# A nanobody against a Vibrio DUF7683 domain-containing protein

Target, a DUF7683 domain-containing protein from Vibrio: MKIVIEKFDKQTELLVSELAIEQEHLDGIAQVLGLKEDDIQFLTSGAGGFDISDAQALDIEKLIDKYFYDPEYDYQLGTAD

Starting nanobody, numbered sequentially like the target: QVQLQESGGGLVQAGGSLRLSCTYSGQTSSIDVFGWFRQAPGKERETVATIRVKYDRAQYADAVKGRFTISRDNAKDTVYLEMNSLKPEDTAVYYCASAEKFGGPSGFINWGQGTQVTVSS

Folding the sequences together gives this model.
Amino acid sequence: MKIVIEKFDKQTELLVSELAIEQEHLDGIAQVLGLKEDDIQFLTSGAGGFDISDAQALDIEKLIDKYFYDPEYDYQLGTAD
Amino acid sequence: QVQLQESGGGLVQAGGSLRLSCTYSGQTSSIDVFGWFRQAPGKERETVATIRVKYDRAQYADAVKGRFTISRDNAKDTVYLEMNSLKPEDTAVYYCASAEKFGGPSGFINWGQGTQVTVSS
């Protein structure tokens, strides 16, 4: 199981792509989203996830030093196989 | 206010199948997520599966992937959990819950009373 940032088309609501998150960034991303221990367990269960706001996405870009944010899309923190 | 009621629990042999139902009513237009949770005696409640209304998207805990299916029937105001290849470790009280946002277990503010599933060896 991998932690990913999921990108969704706003109109079709279809998953467009996934950006894998390296282990070293997980704690920082959790802090950006305000996630507590039970939120992390919800995420890592495989059945959970969290919407990422526009502001949070920009903060995550700075944290991971990678540009992925596009205002035409919605983003979630989730998991993939 | 949202009301949730589970049904379909029971006793089943290992390897068997069972389908749980969760009927919802009340002010349901704001619901974004339905979830199935379970709690075995002496253990913490754990997430089993979620279905997100906005993306019509189902997600599963690793322990149940490939064996359980969550689905929703809008016409019947019902969420289902189809459980196949059941194991004794699946024995628990199963709860249906709903949330207005996809964002953590505290957001599941509406809960059913639970239905017992017992899987014998």

All structures and binding effects described here were computed, not measured.

## CDR3 and the target's Gly48–Asp51 loop

The first variant carried F102A. The binder's Phe102, in CDR3, lay against the target's Phe42, Gly48 and Gly49 and formed a backbone-to-backbone hydrogen bond with Asp51. The alanine form was predicted to grip the target less tightly, and it could not be placed reliably. Glycines leave a loop's backbone exposed for a flat ring to rest on, and a methyl group probably covered too little of that surface.

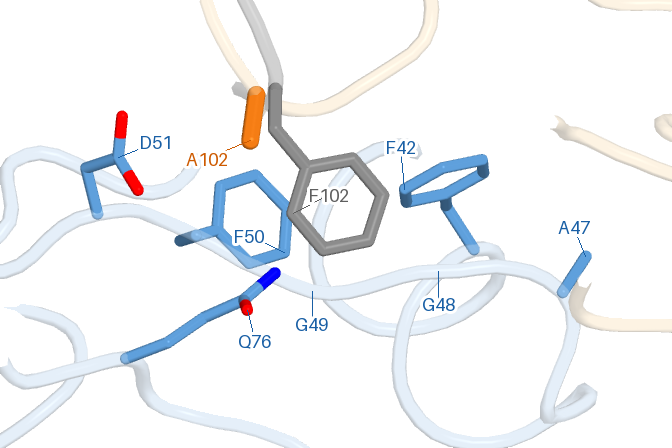
F102A near the target's Phe42, Gly48, Gly49 and Asp51, with the old side chain gray, the new one orange and target residues blue. In every panel, a dashed line is a polar contact in that particular model; the text counts only contacts that most of the models share.

## CDR2 and the target's strands

Q59K changed a CDR2 glutamine that touched the target's Ala47 and hydrogen-bonded to the backbone of Gly48. Set against the starting design, its predicted binding was superior, and it became the baseline. Lys59 gave up the hydrogen bond but stayed against Ala47 and formed a salt bridge with the target's Glu6. Elsewhere, the binder's Thr47 reached the target's Ala47, while Phe102 left Phe42. A long, positive side chain suits this acidic spot, and the new charge pair was the likely benefit.

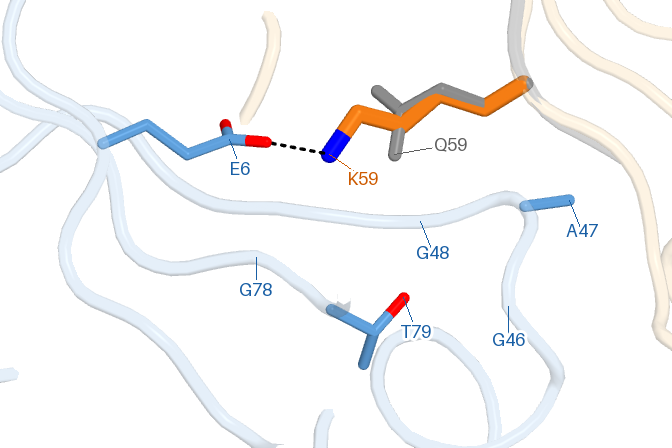
Q59K with the target's Glu6, Ala47 and Gly48.

K54H replaced a CDR2 lysine that rested against the target's Glu13. In predicted binding it was a neutral change, and Lys54 stayed. His54 kept the contact and added a hydrogen bond to Glu13, while the binder's neighboring Tyr55 traded packing against Gln76 for packing against Asp74. The position seemed able to accept another polar partner for the glutamate without gaining from it.

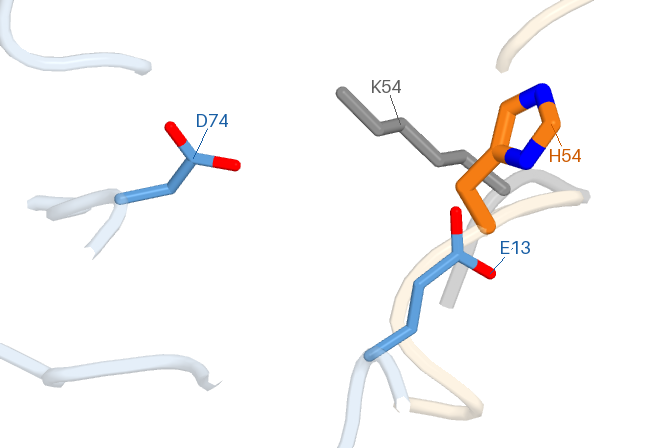
K54H beside the target's Glu13 and Asp74.

Y55L replaced the CDR2 tyrosine that lay across the target's Phe8, Glu13 and Gln76 and hydrogen-bonded to Asp74. The variant's predicted affinity sank far below the baseline. Leu55 still touched Phe8 and Glu13 but reached neither Asp74 nor Gln76, and the binder's Phe102 also lost Gln76. A short, branched side chain probably could not stand in for a broad ring with a polar tip.

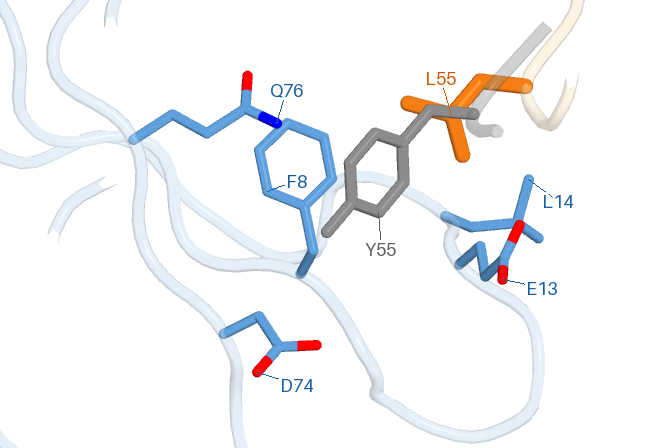
Y55L among the target's Phe8, Glu13, Asp74 and Gln76.

## CDR3 at the target's helix

P105A altered the CDR3 proline seated against the target's Asp38, Asp39 and Phe42. The model suggested that this left affinity lower than before. Ala105 only grazed Asp39 and Phe42, and the binder's Tyr55 and Phe102 both lost contact with Gln76. Proline offers a compact nonpolar surface and restricts the backbone, and either property may have helped seat the loop.

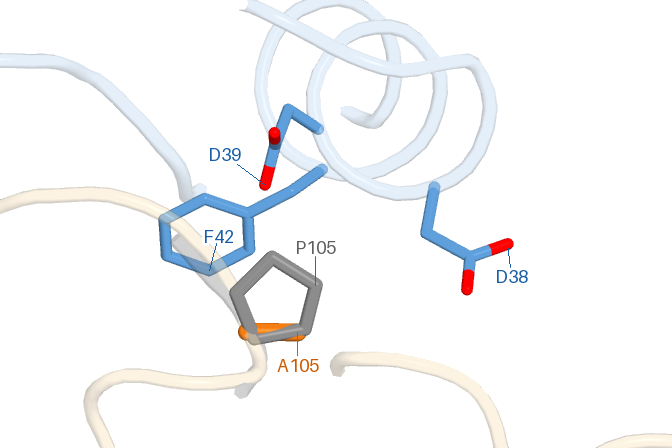
P105A facing the target's Asp38, Asp39 and Phe42.

## CDR2 beside the target's Phe8

Y55M put a flexible side chain in place of the binder's tyrosine, with its contacts to Phe8, Glu13, Asp74 and Gln76. This form was expected to hold the target less tightly than the baseline. Met55 touched only Glu13, although the binder's Phe102 regained Phe42. As with leucine, the loss of the aromatic side chain was the likely cost. The contacts at this position did not explain why methionine fared less badly.

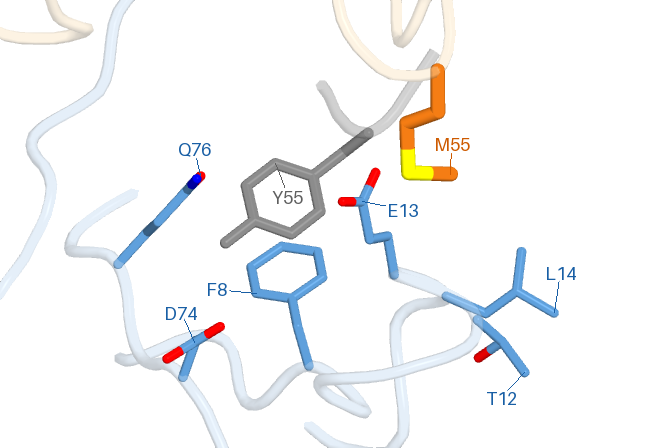
Y55M with the target's Phe8, Glu13, Asp74 and Gln76.

## CDR3 across the target's loop and helix

F102Q exchanged the binder's ring for an amide. In the baseline, Phe102 rested on the target's Gly48, Gly49 and Gln76 and kept its backbone bond to Asp51. Compared with that design, the variant's computed binding was far inferior, and no dependable arrangement of the complex emerged. Glutamine has more length than alanine, but it presumably lacked the broad nonpolar face this site called for.

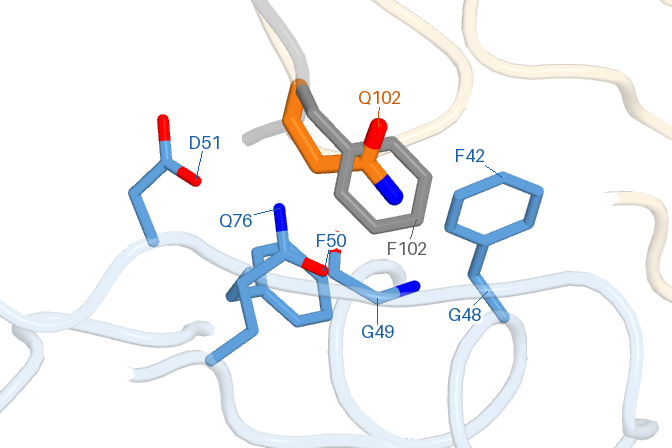
F102Q near the target's Gly48, Gly49, Asp51 and Gln76.

G103A added a methyl group to a CDR3 glycine that only brushed the target's Gly49 and Phe50. The predicted effect was neutral, and the swap was not kept. Ala103 made the same faint contacts, while the binder's Phe102 moved from Gln76 to Phe42. There appeared to be room for a small side chain, but little for it to engage.

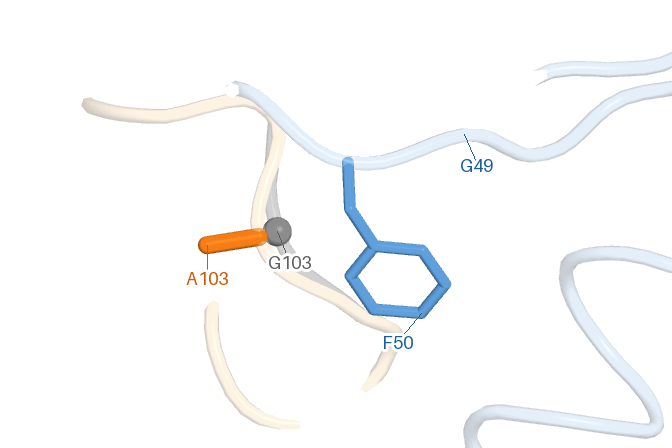
G103A next to the target's Gly49 and Phe50.

F102D placed an acid where the binder's phenylalanine covered Gly48, Gly49 and Gln76 and bonded to the backbone of Asp51. Modelled affinity fell far below the baseline, and the binder's placement was again uncertain. Besides removing the ring, the swap probably brought a negative charge close to the target's Asp51.

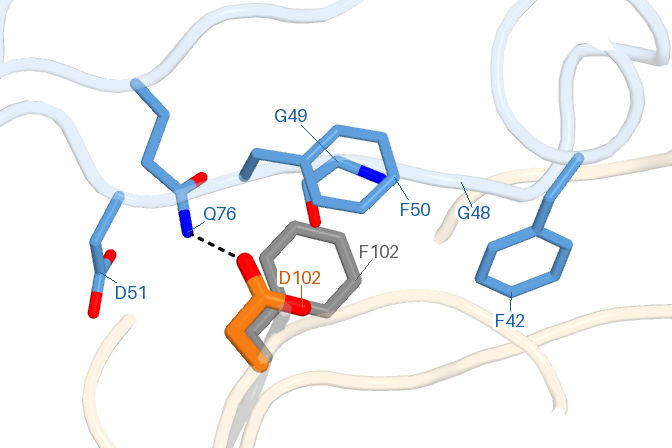
F102D near the target's Gly48, Gly49, Asp51 and Gln76.

G104M enlarged the next CDR3 glycine, which lightly touched the target's Asp39, Phe42, Gly49 and Phe50. The prediction put affinity lower than before. Met104 made only faint contact with Asp39 and Phe50. The binder's Phe102 lost both Gly48 and its backbone bond to Asp51, and Lys54 lost Glu13. Glycine may have allowed a close approach or a backbone turn that methionine disturbed.

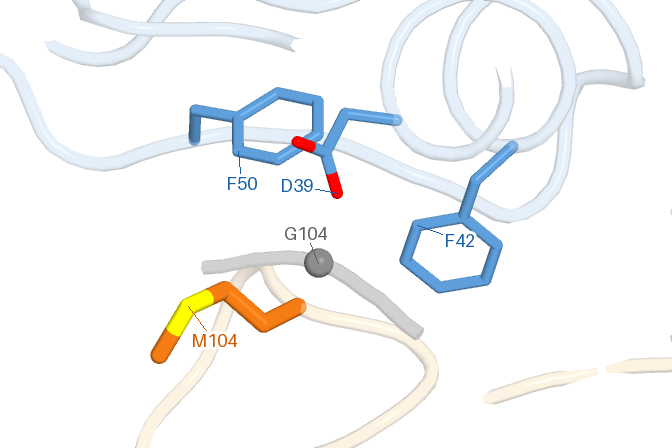
G104M with the target's Asp39, Phe42 and Phe50.

P105W introduced a large ring system where the binder's proline met Asp38, Asp39 and Phe42. The tryptophan form was predicted to bind less tightly, and it sat differently on the target. Trp105 lay against Gln41, Phe42, Ser45 and Ala47, with a backbone hydrogen bond to Asp38. The binder's Thr47 lost Phe42 and Ala47, and Thr50 traded packing against Phe42 for Ala47. Its Val33 reached Phe42, and Arg52 paired with Glu6. The bulk probably displaced the binder from a better fit, which the new contacts did not make up for.

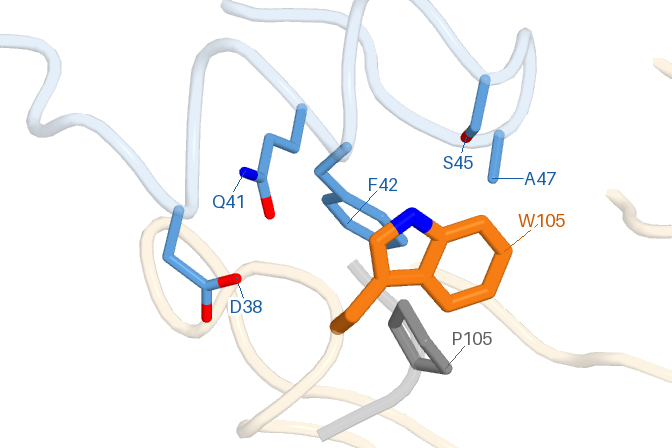
P105W by the target's Asp38, Gln41, Phe42, Ser45 and Ala47, with the old binder laid onto the new pose.

## CDR2 and the target's Glu6 and Glu13

K59F replaced the binder's lysine, which paired with Glu6 and touched Ala47, with an aromatic residue. Against the baseline, its predicted binding was far inferior, and the model found no convincing way to seat it. Phenylalanine can form neither lysine's salt bridge nor glutamine's side-chain hydrogen bond, so this site likely needed a flexible side chain with a polar end.

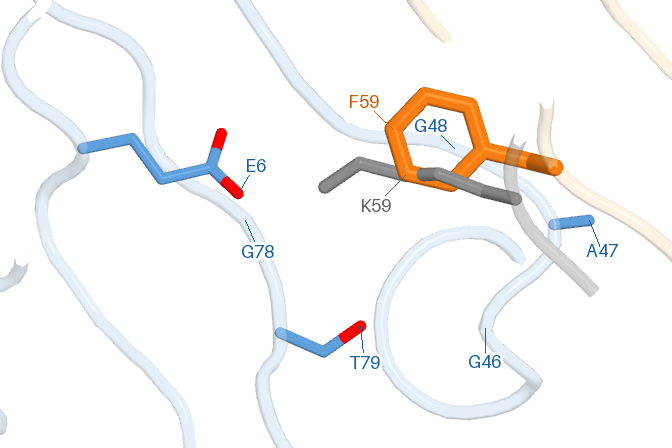
K59F near the target's Glu6, Ala47 and Gly48.

K54R kept the positive charge of the binder's lysine beside the target's Glu13. It amounted to a neutral change in the prediction, so lysine remained. Arg54 touched Glu13 and formed salt bridges with it and with Asp74. As with histidine, added polar bonds brought no evident gain, perhaps because they did little more than replace bonds to water.

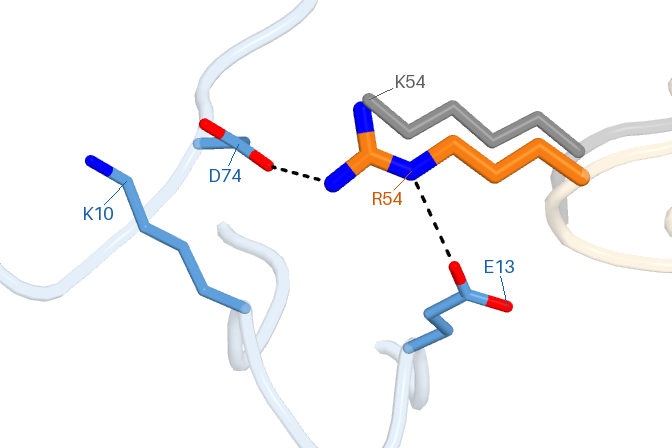
K54R with the target's Lys10, Glu13 and Asp74.

## CDR3 beside the target's Gly49 and Phe50

G103N gave a small polar side chain to the binder's glycine at the fringe of Gly49 and Phe50. Predicted affinity rose above the baseline, and Q59K/G103N took its place. Asn103 only skimmed Asp39, Gly49 and Phe50, while the binder's Phe102 moved from Gln76 to Phe42. The neutral G103A had caused the same move, so the contacts did not explain the gain. Asparagine tolerates some backbone angles otherwise typical of glycine, and it may have steadied the loop.

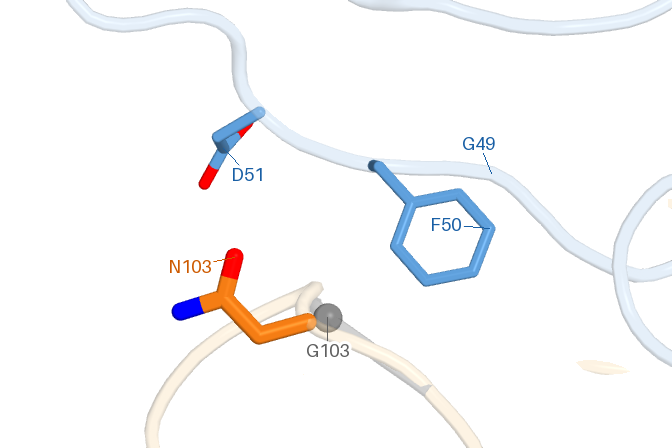
G103N beside the target's Gly49, Phe50 and Asp51.

F102W enlarged the binder's ring, which now lay against Phe42, Gly48 and Gly49, with the backbone bond to Asp51 intact. The model indicated higher affinity than before, and the swap joined the baseline. Trp102 kept those contacts, extended over Phe50, Asp51 and Gln76, and hydrogen-bonded to Gln76. The indole probably helped by spanning Phe42 and Gln76 at once, where phenylalanine had tended to touch one or the other. The gain came even though the binder's Tyr55 lost its contact with Gln76 and its hydrogen bond to Asp74.

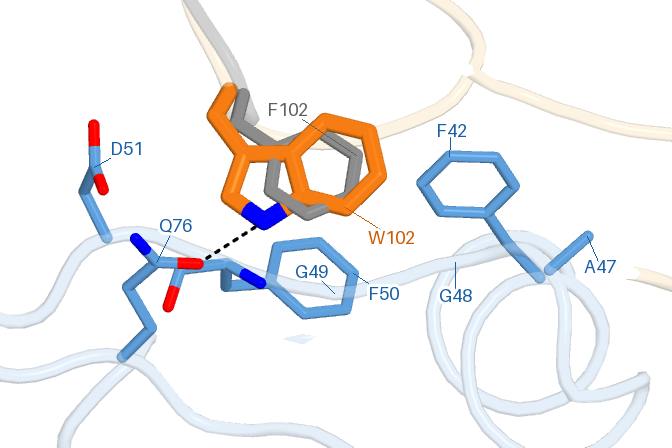
F102W among the target's Phe42, Gly48, Gly49, Phe50, Asp51 and Gln76.

N103T replaced the binder's asparagine, by then in light contact with only Asp39 and Phe50. This form was predicted to grip the target less tightly, so Asn103 stayed. Thr103 grazed the same residues, leaving no explanation in the contacts. Threonine branches close to the backbone and may have fitted the turn less well than asparagine.

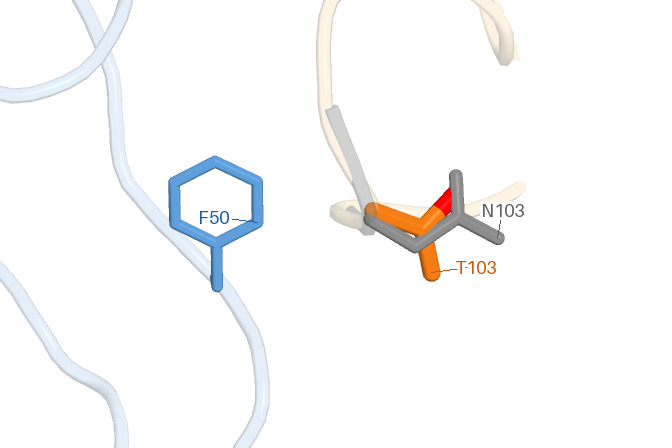
N103T next to the target's Phe50.

## What the target asks of a binder

The best design combined Q59K/F102W/G103N. It was predicted to bind far better than the starting nanobody, with a confidently modelled interface.

Final sequence: QVQLQESGGGLVQAGGSLRLSCTYSGQTSSIDVFGWFRQAPGKERETVATIRVKYDRAKYADAVKGRFTISRDNAKDTVYLEMNSLKPEDTAVYYCASAEKWNGPSGFINWGQGTQVTVSS

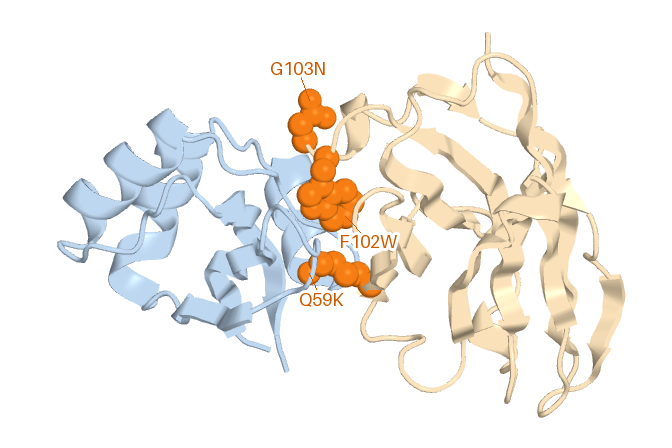
The final complex, with the target pale blue, the binder pale orange and the side chains changed by Q59K/F102W/G103N as orange spheres.

The predictions favored a large aromatic residue at binder position 102, with tryptophan the best tried, covering the target's Gly48–Asp51 loop between Phe42 and Gln76. They also favored tyrosine at 55, against Phe8 and Glu13, and lysine at 59, opposite Glu6. The rest of the CDR3 tip seemed to depend on shape, preferring asparagine at 103, glycine at 104 and proline at 105. Position 54 accepted lysine, histidine or arginine about equally.

Other modelled contacts were never tested by a swap. The binder's Arg52, Arg57 and Lys65 paired with the target's Asp51, Glu6 and Asp81, respectively, and its Thr47, Thr50 and Phe108 surrounded Phe42. The binder's Asp32 remained near the like-charged Asp51, at an unknown cost.

Overall, the predictions favored aromatic cover for the target's glycine-rich loop and Phe8, with positive charge facing Glu6. They disfavored alanine, glutamine or aspartate at binder position 102, aliphatic replacements at 55, phenylalanine at 59, threonine at 103, and added bulk at 104 or 105.